A lone phenylalanine stands among the aspartates and glutamates of this binding site, offering an aromatic ring on an acidic surface. The target is a bacterial calcium-binding protein, or possibly one domain of it, and the binder is a nanobody.

Target sequence: MARRVDQGKTRRAHTGPKRLSTRQLNELVEDAILDAHDESEQRVGFHAVLEEHLAVPFTTTILGMSVEVEGVDFNDAEEIVAICRRGRHRQLISLADLPLPSPPPRGWEWVQAYRHWIRGGR

Starting binder: DVQLQESGGGLVQAGGSLRLSCAASGSTSRIGIMGWWRQAPGKEREFVARIIGGRLTKLADSVKGRFTISIDSAENTLALQMNRLKPEDTAVYYCFAKGRRRYWGQGTQVTVSS

All effects on binding are estimated from modeled structures, and none has been tested experimentally. Numbering is sequential along each chain, rather than by an antibody scheme. Every mutation is in the binder, and each variant is made from and compared with the reference, the best design so far.

Problem: Would mutating arginine 50 to lysine and arginine 100 to isoleucine make binding weaker or stronger?

Solution: Much weaker, by prediction. Arg100, in CDR3, forms salt bridges with target Asp31 and Glu52, whereas Ile100 lies against target Ser40, Phe74 and Glu78. Lys50 trades a hydrogen bond to target Ser40 for a salt bridge with Glu51. Such different partners suggest that the whole binder has shifted.

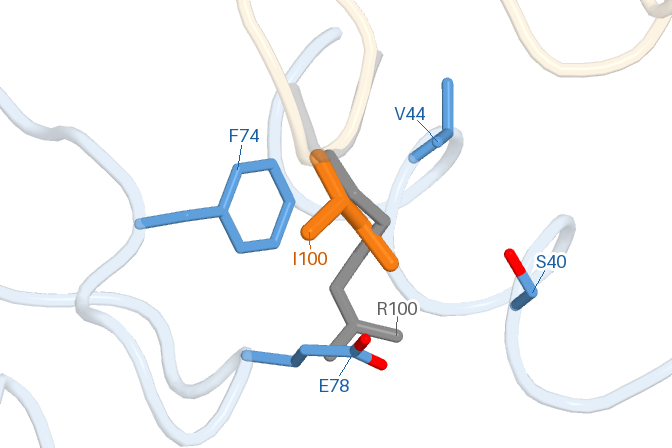
Arginine 100 to isoleucine near target Ser40, Phe74 and Glu78, with the old binder overlaid on the new pose (old side chain gray, new orange, target blue). Only one of the repeated predictions is pictured each time, with dashes for its possible hydrogen bonds; the discussion ignores those that don't recur across predictions.

Problem: Does mutating glycine 32 to valine and arginine 102 to isoleucine strengthen, weaken or preserve binding?

Solution: It weakens binding, by this estimate. Val32 adds packing against target Val44 and Phe74, but Ile102 gives up arginine's hydrogen bond to target His37 and salt bridge with Glu41, contacting Asp35 instead. The polar losses may outweigh the added packing.

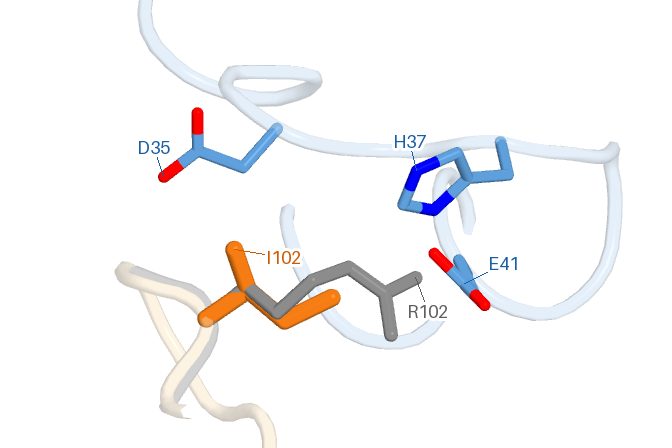
Arginine 102 to isoleucine, with target Asp35, His37 and Glu41.

Problem: Does isoleucine 52 to valine damage the interface?

Solution: No, predicted binding holds. The shorter CDR2 side chain keeps target Phe74 and exchanges Val44 for Glu78, apparently an even trade. A tie leaves the reference unchanged.

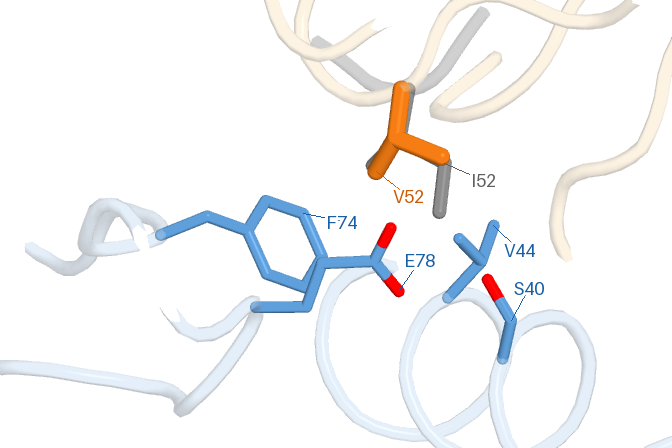
Isoleucine 52 to valine, with target Val44, Phe74 and Glu78.

Problem: Does the variant with phenylalanine 96 to isoleucine and arginine 100 to proline lose affinity?

Solution: Yes, the computed loss is large. Either residue at 96 only grazes target Glu41, so suspicion falls on Pro100. It abandons arginine's salt bridges and its packing against target Ala48 and Val49, and its ring may also constrain CDR3.

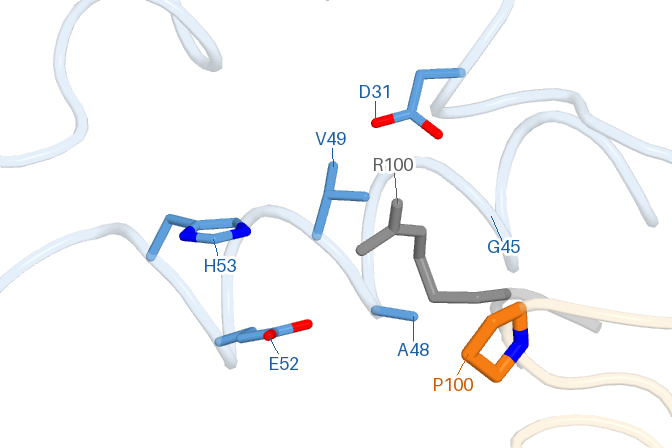
Arginine 100 to proline, with target Asp31, Ala48, Val49 and Glu52.

Problem: What is the expected outcome of arginine 30 to leucine with leucine 56 to isoleucine?

Solution: Improved binding is expected, and this variant becomes the reference. In CDR1, Arg30 rests against target Glu52, while Leu30 meets Ala48 and Glu51 on the same helix. Ile56 keeps target Glu78 and adds Asp76. Better packing may explain the gain, though neither mutation can be credited alone.

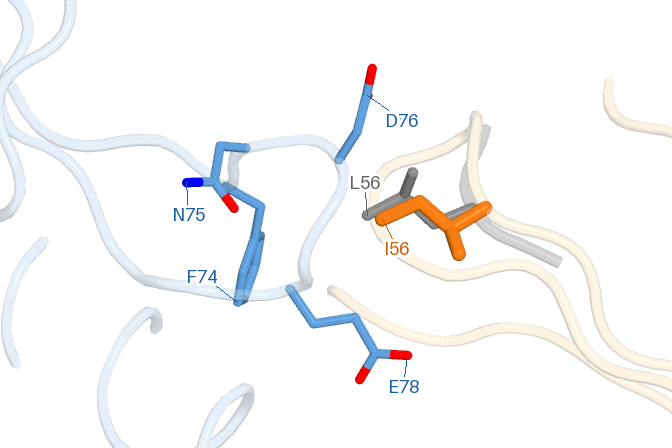
Leucine 56 to isoleucine, with target Asp76 and Glu78.

Problem: True or false: mutating arginine 55 to glutamine and arginine 101 to asparagine loosens binding.

Solution: True, modeled binding is far weaker. Gln55 loses a hydrogen bond to the backbone of target Phe74 and a salt bridge with Asp76, while Asn101 loses only a glancing contact with target Asp35. Removing two positive charges probably also reduces attraction to this acidic site.

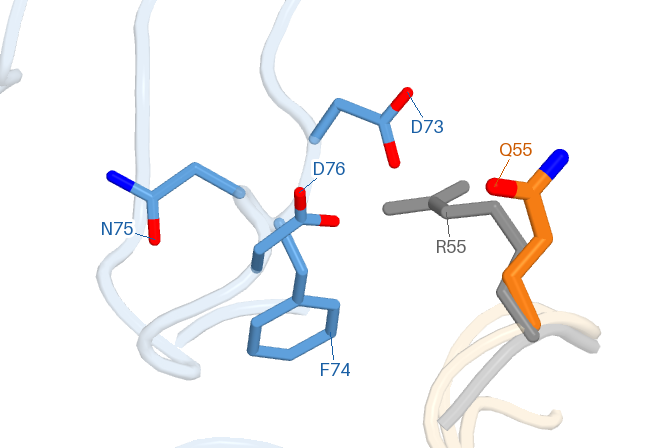
Arginine 55 to glutamine, with target Asp73, Phe74 and Asp76.

Problem: Would isoleucine 33 to methionine make binding weaker or stronger?

Solution: Stronger, by prediction, and Met33 joins the reference. Both side chains touch target Ser40, Glu41 and Val44, so their partners do not explain the gain. Flexible, unbranched methionine may let other residues settle: binder Ile52 regains target Val44 and Phe74, and binder Arg102 again hydrogen-bonds to target His37.

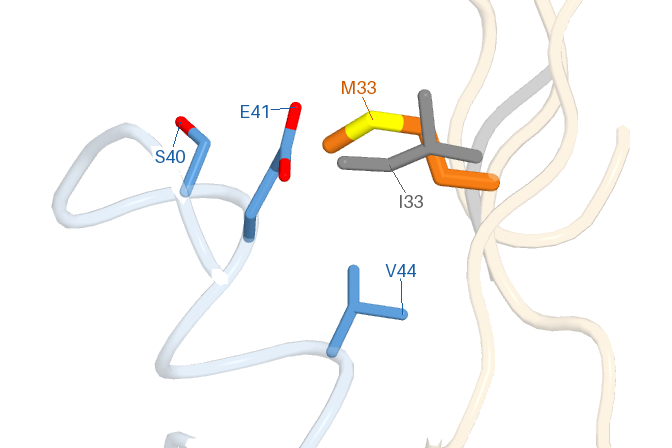
Isoleucine 33 to methionine, with target Ser40, Glu41 and Val44.

Problem: Does mutating lysine 98 to asparagine and arginine 100 to tyrosine strengthen, weaken or preserve binding?

Solution: It weakens binding greatly, by this estimate. In the reference, Lys98 hydrogen-bonds to the backbone of target Leu34, and Arg100 pairs with target Asp31 and Glu52. The variant cannot be placed reliably on the target, so lost charge is only a plausible cause.

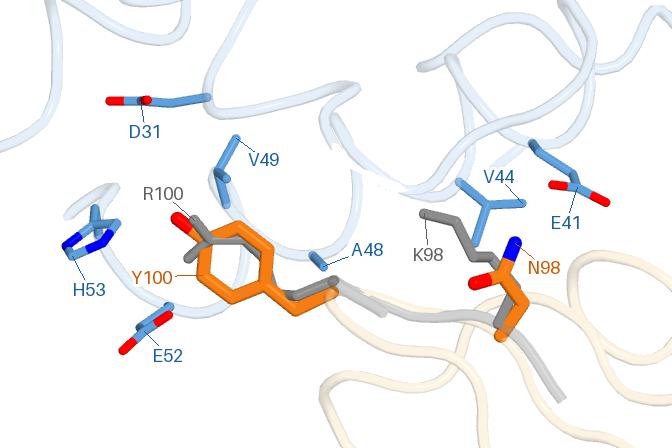
Lysine 98 to asparagine and arginine 100 to tyrosine, with target Asp31, Glu41 and Glu52.

Problem: Does lysine 98 to arginine damage the interface?

Solution: No, binding is expected to hold, and the reference stays. Arg98 keeps the backbone hydrogen bond to target Leu34, adds one to Ala32 and forms a salt bridge with Glu41. The extra contacts bring no clear predicted benefit.

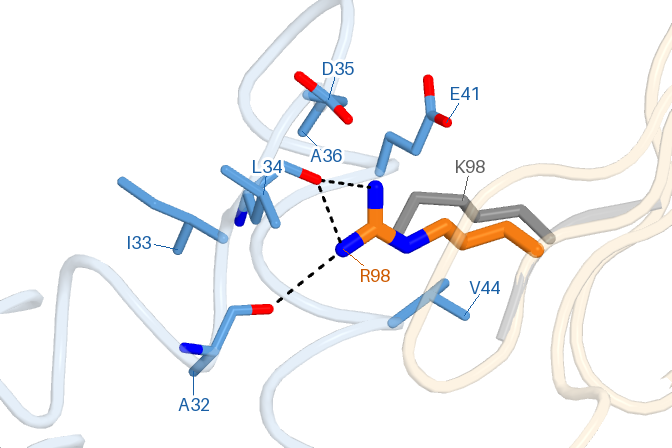
Lysine 98 to arginine, with target Ala32, Leu34 and Glu41.

Problem: Does the variant with arginine 50 to histidine and arginine 102 to lysine lose affinity?

Solution: No, computed affinity is preserved, though neither mutation is kept. His50 replaces a salt bridge to target Glu78 with a hydrogen bond. Lys102 loses target His37 but retains the salt bridge with Glu41, which may be the more important contact.

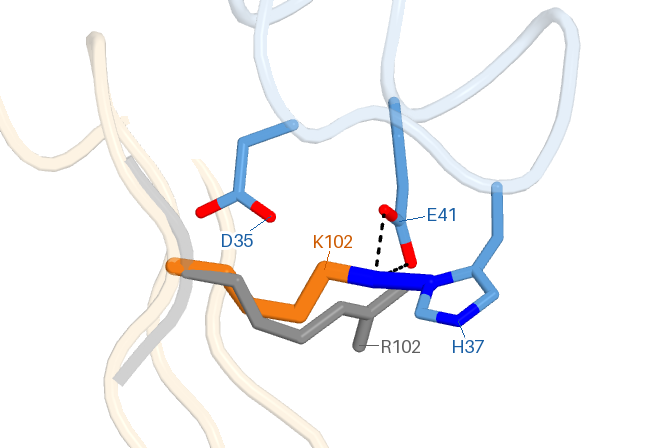
Arginine 102 to lysine, with target Asp35, His37 and Glu41.

Problem: What is the expected outcome of methionine 33 to alanine with isoleucine 52 to valine?

Solution: Roughly unchanged binding is expected, so the reference stands. Ala33 keeps target Val44 but loses Ser40 and Glu41, while Val52 retains isoleucine's partners. A new salt bridge from binder Arg50 to target Asp38 may compensate.

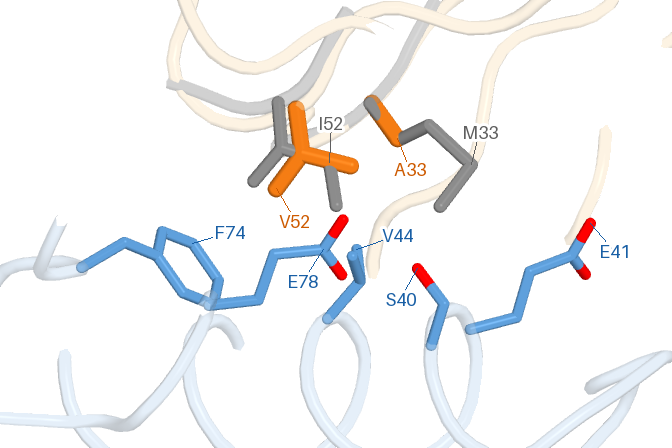
Methionine 33 to alanine and isoleucine 52 to valine, with target Ser40, Glu41, Val44 and Phe74.

Problem: True or false: mutating threonine 57 to isoleucine and lysine 98 to arginine loosens binding.

Solution: False; modeled binding is about equal, and neither mutation is kept. Position 57 makes no lasting target contact in either form. Arg98 again reaches target Glu41 and the backbone of Ala32 and Leu34.

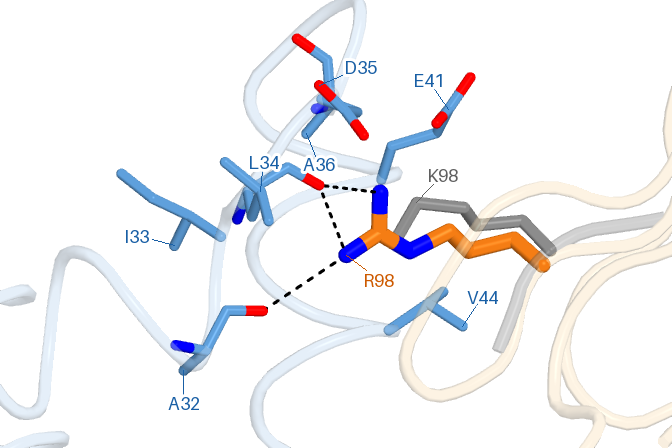
Lysine 98 to arginine, with target Ala32, Leu34 and Glu41.

Problem: Would mutating arginine 55 to lysine and arginine 100 to leucine make binding weaker or stronger?

Solution: Neither, by prediction, and the reference stays. Lys55 keeps the backbone hydrogen bond to target Phe74 and gains a salt bridge with Asp73. Leu100 loses arginine's salt bridges and leans on target Ala32. Lys55 may offset that loss, but lost charge at 100 seems insufficient to explain the earlier setbacks.

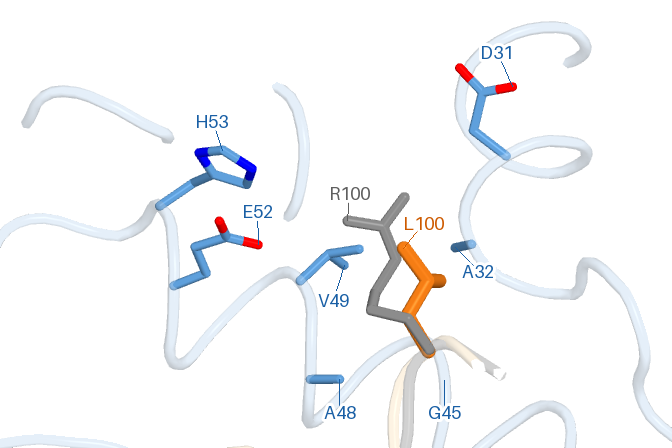
Arginine 100 to leucine, with target Asp31, Ala32 and Glu52.

Problem: Does mutating glycine 53 to alanine and phenylalanine 96 to leucine strengthen, weaken or preserve binding?

Solution: It strengthens binding, by this estimate, and both mutations enter the reference. Ala53 newly brushes target Asp73 and Phe74, while Leu96, like phenylalanine, hardly reaches target Glu41. The benefit may be indirect, since binder Trp37 now meets target His37 and binder Lys98 hydrogen-bonds to the backbone of target Asp35.

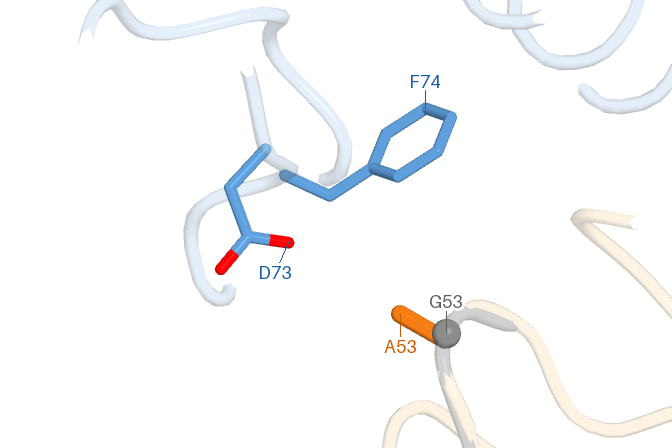
Glycine 53 to alanine, with target Asp73 and Phe74.

Problem: Does mutating leucine 96 to proline and arginine 102 to glutamate damage the interface?

Solution: Yes, predicted binding suffers badly. Glu102 still contacts target Asp35, but puts a negative charge beside target Glu41, arginine's former partner. Repulsion is a likely cause, and Pro96, which has no stable target contact, may also distort the base of CDR3.

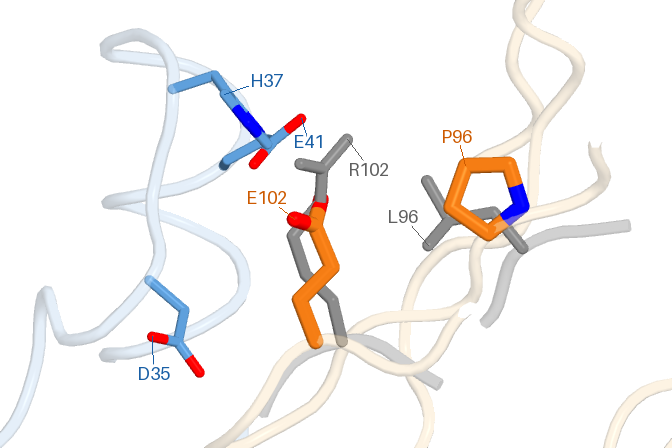
Leucine 96 to proline and arginine 102 to glutamate, with target Asp35, His37 and Glu41.

Problem: Does the variant with arginine 55 to lysine and lysine 98 to alanine lose affinity?

Solution: Yes, computed affinity falls sharply. Lys55 preserves arginine's contacts and is tolerated in an earlier variant, which points to Ala98. Its methyl group cannot replace lysine's hydrogen bonds to the backbone of target Leu34 and Asp35, or its packing against Ala36, Glu41 and Val44.

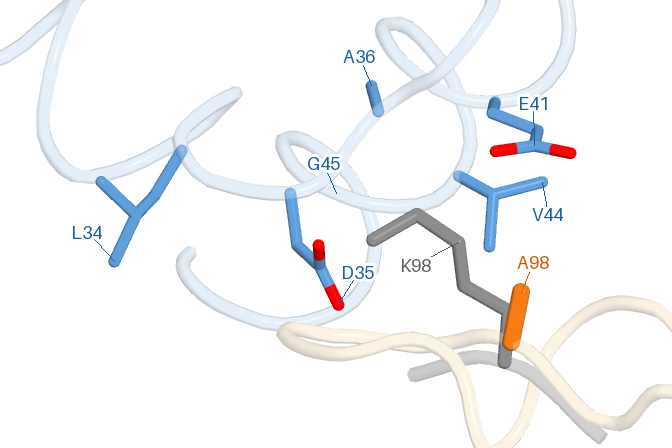
Lysine 98 to alanine, with target Leu34, Asp35, Ala36, Glu41 and Val44.

Problem: What is the expected outcome of lysine 98 to tyrosine with arginine 102 to histidine?

Solution: Greatly diminished binding is expected. Tyr98 keeps much of lysine's contact but loses the backbone bond to target Asp35. His102 hydrogen-bonds to target Asp35, His37 and Glu41 without forming a salt bridge. Largely neutral side chains appear to be poor substitutes for this pair of positive charges.

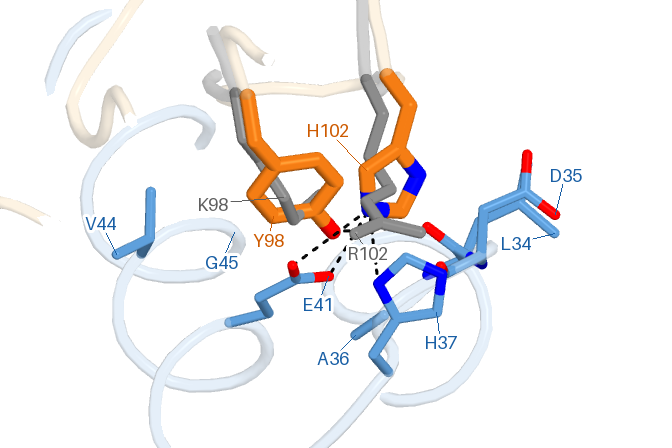
Lysine 98 to tyrosine and arginine 102 to histidine, with target Leu34, Asp35, His37 and Glu41.

The best design carries arginine 30 to leucine, isoleucine 33 to methionine, glycine 53 to alanine, leucine 56 to isoleucine and phenylalanine 96 to leucine. It is predicted to bind far better than the starting binder, with a confidently modeled interface.

Final binder: DVQLQESGGGLVQAGGSLRLSCAASGSTSLIGMMGWWRQAPGKEREFVARIIAGRITKLADSVKGRFTISIDSAENTLALQMNRLKPEDTAVYYCLAKGRRRYWGQGTQVTVSS

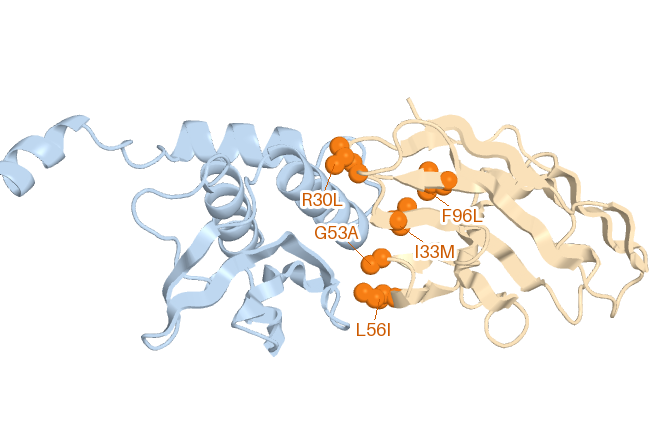
The final complex, with the target pale blue, the binder pale orange and mutated side chains as orange spheres.

Against this target, the predictions favor long, positive side chains at binder positions 55, 98 and 102, where lysine and arginine both serve. Position 55 engages target Asp73 and the Phe74 backbone, 98 grips the target loop at Leu34 and Asp35, and 102 pairs with target Glu41. Binder Arg100 bridges target Asp31 and Glu52, although leucine is tolerated there alongside Lys55.

Around these charges, the predictions favor nonpolar packing: binder Leu30 and Met33 on the target's helical surface, isoleucine or valine at 52 against target Phe74, and Ile56 beside target Glu78. Binder Ala53 and Leu96 are favored as a pair. Judging from paired mutations, the changes to avoid are removing positive charge at 55, 98 or 102, placing an acid beside target Glu41, and introducing proline at binder position 96 or 100.